# Mutational analysis of a minibinder against an Impact N-terminal domain-containing protein

The target is an Impact N-terminal domain-containing protein from *Thalassospira*, possibly a single domain of it.

Target sequence: MQCACLCYPVVMKTIARAAFAETEEKKSRFLAELVPYDHLATRLAELRAAHPKANHHVTAYRYLNDEDQLIEHGKDDGEPSGTSGVPCLKVLQGRDLINVAVIVTRYFGGVKLGTGGLVRAYSGAANAVCSVADFIDYVPKAEAELFAGFSDAGTLEQACAQDGITVLDRQFDSMGTHIRISGPKDLVAELAGRFPIHRD

Starting binder sequence: MRRIIIRGAADPEKAREFVEAAKLLREELERSEGRPAEIEEGVTPDGVVVRFVFDSDLSVDEIVRRLDEKKERVRR

Structure prediction before any mutation:
């Protein structure tokens, strides 16, 4: 087999807006929210304030930091170790989600679920909210400076006019045209190869 | 009894897909377990709400997995 990616590149998904679902297991209520990762700290504080009698606020998240490193975690928030945060995290992993967090607020219903029951209940709540979320493709962004001599300036401008490219700055000097852009990482890398900066 | 309350569907097409998938799941559960599942639709200030109430011995995770399967059939 000679296709390095099997001809189907892995596309991660994210959300632009929050989603909500509620499930019930043996009278325990599980209120699940899926939010953009950037909203996690604020939303968790709001939920703790709005639900002061809730027994647990379990969280899990996956995001790329400023160095494009995957950071992921599941937090049990007082549930038995490994019964809640990790099950939620596994749902996010299985759906290839990035830059998202799930928060599951639990009200105990008076009937114990046991360790296996907790795992299934938290997994179920996370899956329910993911089932209703509106996912969009995750498109990594990058910036680059591009250069063209005067005879190629029109070609550079046409390349920067394509969908997805944002021109951040334009400068002209005695050598040619310099344009700094932002856009999808792979496209920016392609353009940087076609229009390498003048000093090199 | 399992209760799944789903909110936040902003896209009417996704809401329709979900309702149709839920109807398929209801039919399956009624055949296999002989107990009805209920589906309600409503409009609230926060958007469209679709409420599913399943009276089943299946786990919530299994119900959601079957619902996702039905959604794929509806999408085709």
């Amino acid at each position: 087999m000679q296709c390095a990616c099997l001809c189907y590149p892995v596309v991660m998904k994210t959300i632009a807006r929050a989603a909500f679902a509620e499930t019930e297991e043996k009278k325990s209520r599980f209120l699940a929210e899926l939010v953009p990762y950037d909203h996690l700290a604020t939303r968790l504080a709001e939920l703790r304030a709005a639900h002061p009698k809730a027994n647990h606020h379990v969280t899990a998240y996956r995001y790329l930091n400023d160095e494009d490193q995957l950071i992921e975690h599941g937090k049990d928030d007082g549930e038995p170790s490994g019964t809640s945060g990790v099950p939620c995290l596994k749902v996010l992993q299985g759906r290839d989600l990035i830059n998202v967090a799930v928060i599951v607020t639990r009200y105990f219903g008076g009937v114990k679920l046991g360790t296996g029951g907790l795992v299934r209940a938290y997994s179920g709540a996370a899956n329910a909210v993911c089932s209703v979320a509106d996912f969009i493709d995750y498109v990594p962004k990058a910036e680059a400076e591009l250069f063209a001599g005067f005879s190629d300036a029109g070609t550079l401008e046409q390349a920067c006019a394509q969908d997805g490219i944002t021109v951040l700055d334009r400068q002209f000097d005695s050598m040619g045209t310099h344009i700094r852009i932002s856009g999808p990482k792979d496209l920016v890398a392609e353009l940087a190869g076609r229009f390498p900066i003048h000093r090199d | 009894m399992r209760r799944i309350i789903i909110r936040g569907a902003a896209d009417p097409e996704k809401a329709r897909e979900f309702v149709e998938a839920a109807k398929l799941l209801r039919e399956e559960l009624e055949r296999s377990e002989g107990r009805p599942a209920e589906i309600e639709e409503g409009v609230t200030p926060d958007g469209v709400v679709v409420r599913f109430v399943f009276d089943s011995d299946l786990s919530v995770d299994e119900i959601v997995r079957r619902l996702d399967e039905k959604k794929e059939r509806v999408r085709r």

All structures and outcomes described here are computational predictions, and none has been measured experimentally.

## 1. p.Arg7Val and p.Val64Gln

The binder mutations p.Arg7Val, in strand 1, and p.Val64Gln, in helix 2, together score below the starting design. Neither binder can be placed reliably on the target, so contacts cannot explain the decline.

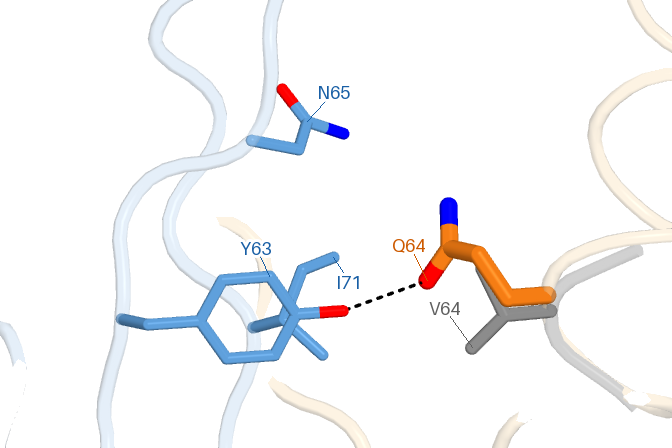
The p.Val64Gln site, with the old binder superposed on the new pose, shows the old side chain in gray, the new in orange and target Tyr63, Asn65 and Ile71 in blue. The close-ups each come from a single predicted structure, whose polar contacts are dashed; some don't hold up in repeat predictions, and the text doesn't count them.

## 2. p.Arg7Trp and p.Val60Arg

Pairing p.Arg7Trp with p.Val60Arg gives a design that scores below the start. Strand 1 exchanges a charge for an aromatic side chain and helix 2 gains a charge, but the binding mode remains uncertain. Both mutations are dropped.

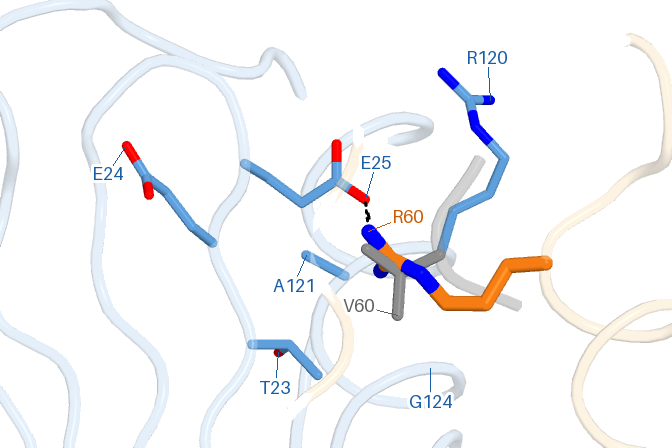
Mutation p.Val60Arg is shown with target Thr23, Glu24, Glu25, Arg120, Ala121 and Gly124.

## 3. p.Asp68Asn

With p.Asp68Asn in helix 2, the binder scores below the start. The amide removes a negative charge with little change in size. Without a trustworthy complex, the role of that charge is unclear.

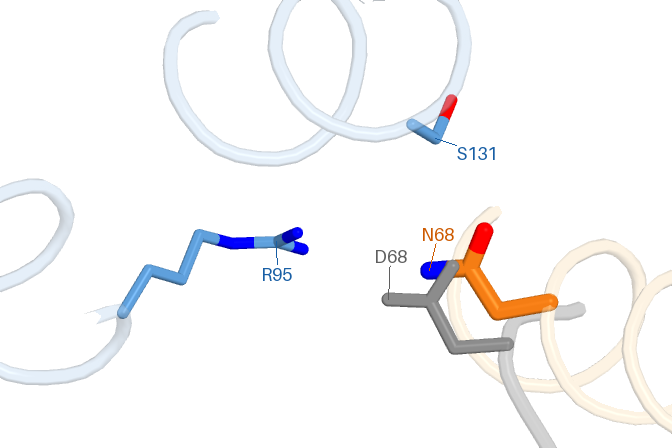
Mutation p.Asp68Asn appears with target Arg95 and Ser131.

## 4. p.Arg3His and p.Val64Arg

The design carrying p.Arg3His in strand 1 and p.Val64Arg in helix 2 scores below the start. Its position on the target is unresolved, leaving no structural explanation, and neither mutation is kept.

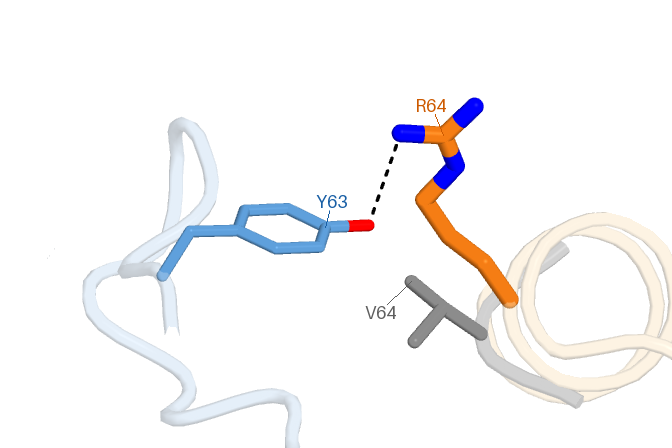
Mutation p.Val64Arg is drawn with target Tyr63, the old binder superposed on the new pose.

## 5. p.Phe18Arg and p.Val60Arg

Together, p.Phe18Arg in helix 1 and p.Val60Arg in helix 2 score below the start. Both replace hydrophobic side chains with charged ones, which may disturb packing, although no dependable pose is available to support this inference.

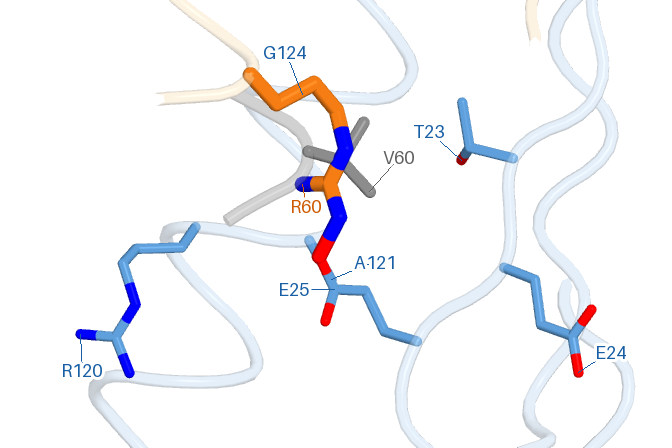
Target Thr23, Glu24, Glu25, Arg120, Ala121 and Gly124 are drawn around p.Val60Arg.

## 6. p.Asp68Glu

The helix 2 mutation p.Asp68Glu scores about level with the start. The binder now has a defined pose, in which Glu68 forms a salt bridge with target Arg95 and rests against target Ser131. These contacts bring no clear overall gain, and the start remains the best design so far.

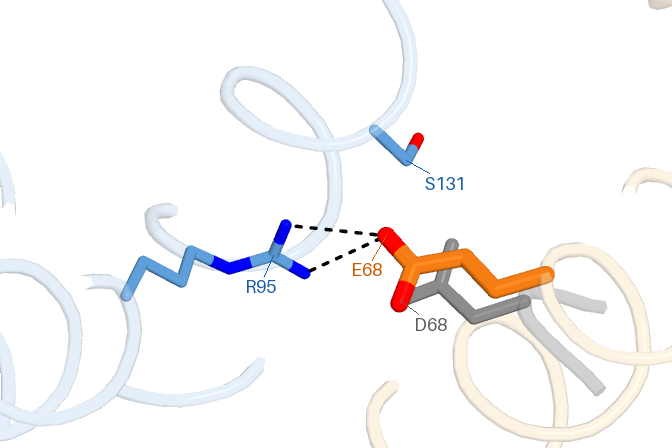
Mutation p.Asp68Glu is shown with target Arg95 and Ser131.

## 7. p.Ile6Leu and p.Arg7Met

Introducing p.Ile6Leu and p.Arg7Met into strand 1 yields a design that scores far above the start. Where placement was uncertain, binder Leu6 now nestles against Ala128 and Val132 of a target helix. Binder Met7 lies against target Phe20, and their backbones hydrogen-bond as paired strands do.

Nonpolar side chains plausibly suit this hydrophobic surface, though neither mutation can be credited alone. Both are carried forward in the new best design so far.

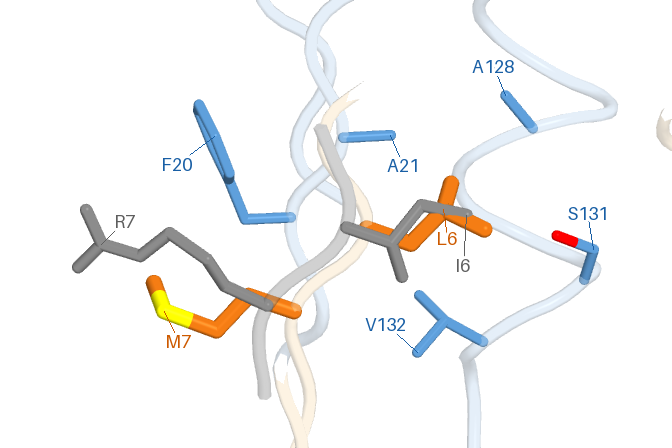
Mutations p.Ile6Leu and p.Arg7Met appear with target Phe20, Ala21, Ala128, Ser131 and Val132.

## 8. p.Arg3Lys and p.Gly42Glu

With p.Arg3Lys in strand 1 and p.Gly42Glu in strand 2, the binder scores far below design 7. Binder Arg3 makes a backbone hydrogen bond to target Glu24, which Lys3 only grazes. Binder Arg2 also loses its contacts with Glu24, and binder Ile4 parts from target Thr23. New contacts from binder Val60 to target Glu25 and from binder Asp61 to target Ser123 evidently do not compensate.

The beginning of strand 1 seems to loosen. Position 42 has no persistent target contact in either design, but replacing its glycine could strain the fold, so either mutation may be responsible.

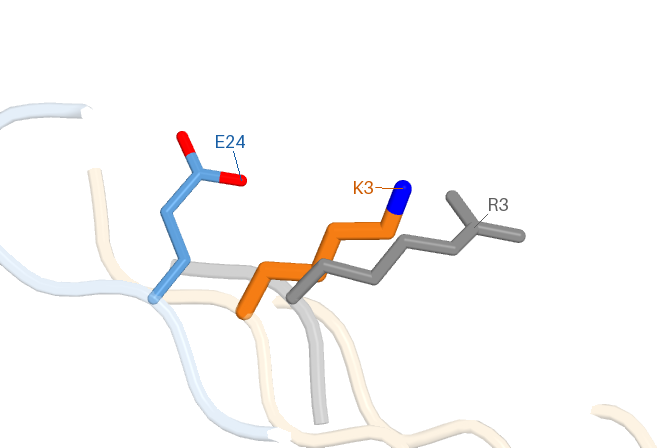
Mutation p.Arg3Lys is drawn with target Glu24.

## 9. p.Asp46Glu and p.Leu67Ser

The combination of p.Asp46Glu in a loop and p.Leu67Ser in helix 2 scores far below design 7. Binder Glu46 retains the backbone hydrogen bond to target Arg17, while Ser67 hydrogen-bonds to the backbone of target Ser131, which leucine only brushes. Elsewhere, binder Arg3 loses its bond to target Glu24, Asp11 its salt bridge to target Arg17, and Lys14 its packing against target Asp134. Such scattered losses might reflect a fold loosened by removing leucine, but the mutations are not tested separately.

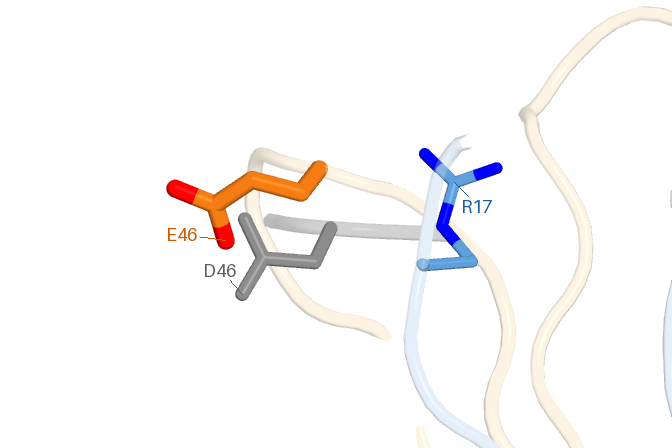
Mutation p.Asp46Glu appears with target Arg17.

## 10. p.Asp68Glu

Applied to design 7, p.Asp68Glu scores about the same as its parent. Both acids form a salt bridge from helix 2 to target Arg95, suggesting that the extra methylene matters little. Asp68 is retained.

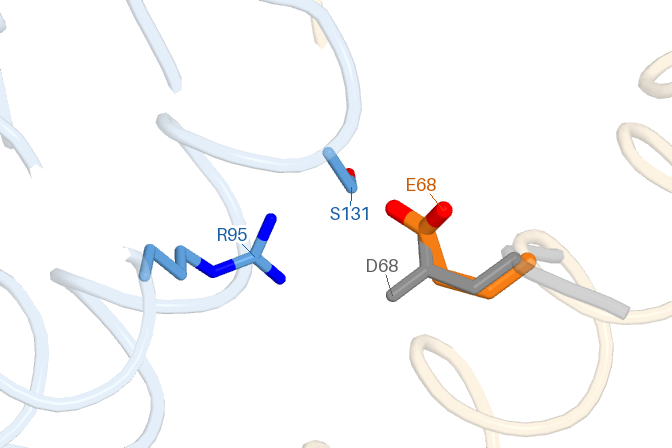
Target Arg95 and Ser131 are shown beside p.Asp68Glu.

## 11. p.Asp61Met

In helix 2, p.Asp61Met scores above design 7. Binder Asp61 only skims target Gly124 and Asn127, whereas Met61 settles against Asn127. Binder Ala9 also gains contact with target Arg17. A longer, uncharged side chain probably covers the target helix better and avoids the cost of partly burying a carboxylate. This becomes the best design so far.

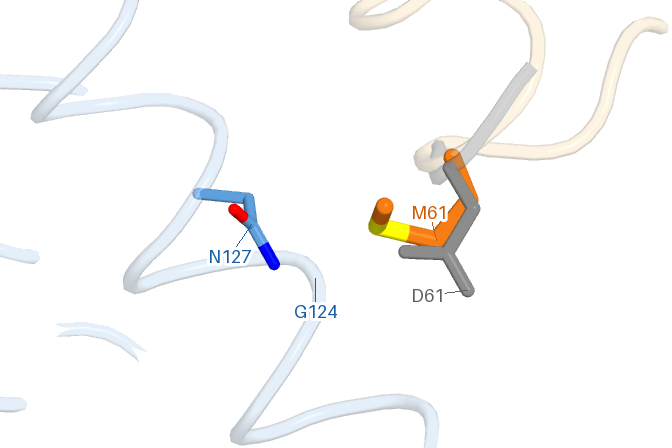
Mutation p.Asp61Met is shown with target Gly124 and Asn127.

## 12. p.Arg2Lys and p.Ala9Thr

The strand 1 mutations p.Arg2Lys and p.Ala9Thr score roughly on a par with design 11. Binder Lys2 still leans on target Glu24 but lacks arginine's hydrogen bond to that residue's backbone and its salt bridge to target Glu25. Thr9, like alanine, meets target Arg17. Binder Arg3 loses its bond to target Glu24, and Lys14 its salt bridge to target Asp134. These polar links may therefore contribute little, unless threonine offsets their loss. Neither mutation is kept.

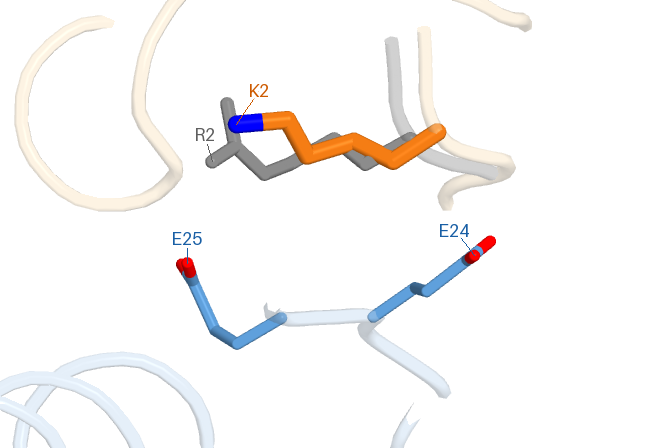
Mutation p.Arg2Lys is drawn with target Glu24 and Glu25.

## 13. p.Gly8Trp

A binder bearing p.Gly8Trp in strand 1 scores far below design 11. Gly8 lightly contacts target Ala18, Ala19 and Val132, whereas with tryptophan no reliable complex emerges. The likely reason is that an indole ring cannot fit where the binder strand passes the target's strand and helix.

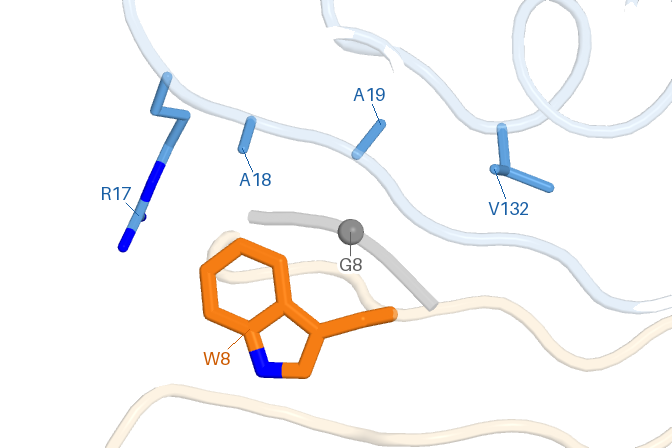
Mutation p.Gly8Trp appears with target Arg17, Ala18, Ala19 and Val132.

## 14. p.Val60Ser

After p.Val60Ser in helix 2, the binder scores far below design 11. Val60 sits against target Thr23 and Gly124, but the serine variant cannot be placed with confidence. Because target Gly124 has no side chain, it may leave a hollow that a compact hydrophobic residue fills well. The declines with Arg60 in designs 2 and 5 fit this reading, although each includes another mutation.

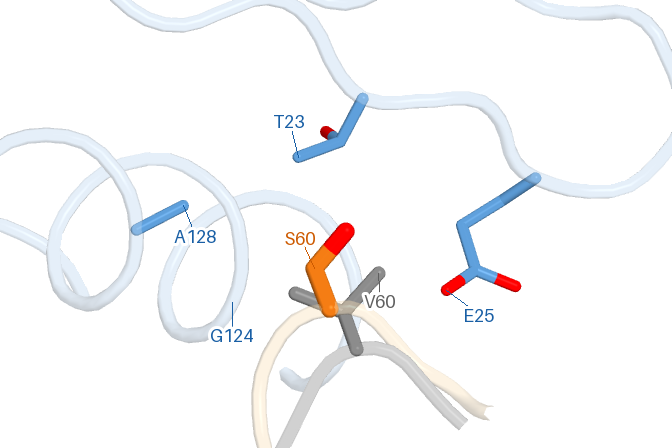
The p.Val60Ser variant is superposed on the earlier design's pose, with target Thr23, Glu25, Gly124 and Ala128.

## 15. p.Ala9Tyr and p.Ala10Tyr

Adding p.Ala9Tyr and p.Ala10Tyr to strand 1 leaves the binder scoring about level with design 11. The tyrosines preserve the alanines' packing against target Arg17 and Asp134, respectively. Position 10 trades a backbone hydrogen bond to target Arg17 for a bond to the backbone of target Val132, and binder Asp11 no longer approaches the like-charged target Asp134. This end of the strand apparently accommodates bulk without profiting from it, and the alanines stay.

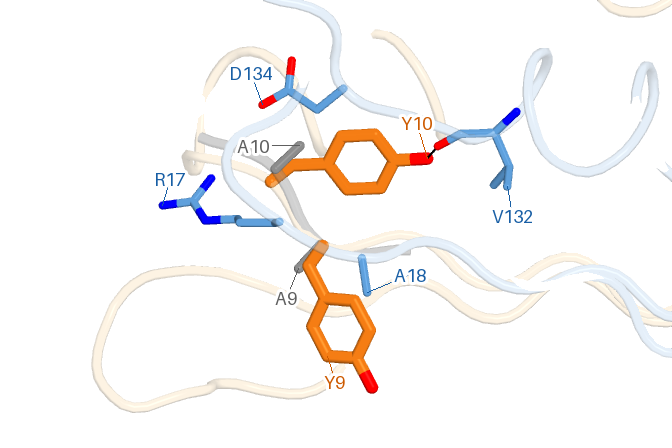
Mutations p.Ala9Tyr and p.Ala10Tyr are shown with target Arg17, Ala18, Val132 and Asp134.

## 16. p.Gly47Ser

In strand 3, p.Gly47Ser scores far below design 11. Ser47 presses against target Arg17, which glycine scarcely reaches, so the contacts do not explain the drop. Glycine may permit a backbone conformation or close approach that serine hinders.

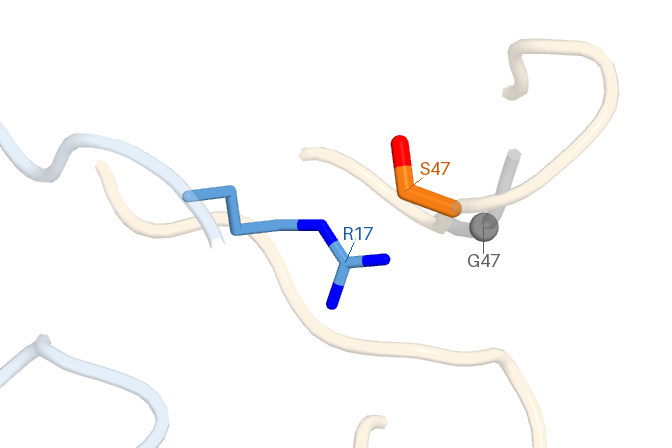
Mutation p.Gly47Ser is drawn with target Arg17.

## The final design and the target's preferences

Design 11, carrying p.Ile6Leu, p.Arg7Met and p.Asp61Met, is the best overall. It scores far above the start, and its interface is predicted with confidence.

Final binder sequence: MRRIILMGAADPEKAREFVEAAKLLREELERSEGRPAEIEEGVTPDGVVVRFVFDSDLSVMEIVRRLDEKKERVRR

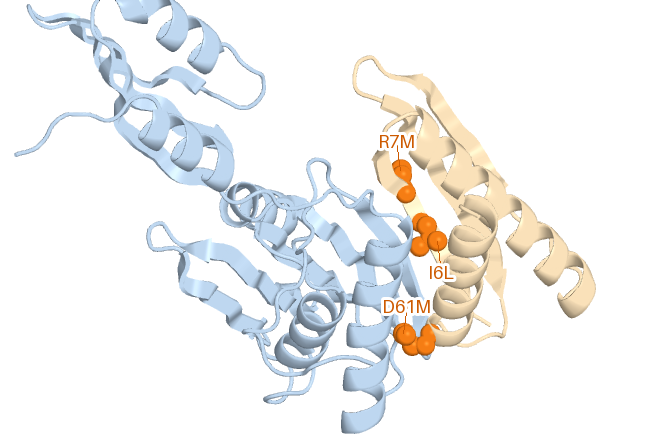
The final complex shows the target in pale blue and the binder in pale orange, with side chains that differ from the start as orange spheres.

The predictions favor a binder whose first strand pairs with the target's, through backbone hydrogen bonds from Ile5 to target Glu22 and from Met7 to target Phe20. Hydrophobic side chains accompany this pairing: Leu6 and Met7, favored jointly, cover target Ala128, Val132 and Phe20, while binder Phe18 also meets Val132. On helix 2, the favored side chains are nonpolar Val60, Met61 and Val64, which together cover target Thr23, Gly124, Asn127 and Ala128. Either aspartate or glutamate serves at binder position 68, opposite target Arg95.

Lysine at binder position 2 and larger residues at 9 and 10 are tolerated in the combinations examined. The predictions disfavor bulk at binder Gly8, serine at Gly47 and a polar side chain at Val60. They also disfavor p.Arg3Lys with p.Gly42Glu, and p.Asp46Glu with p.Leu67Ser, although that evidence applies only to the pairs.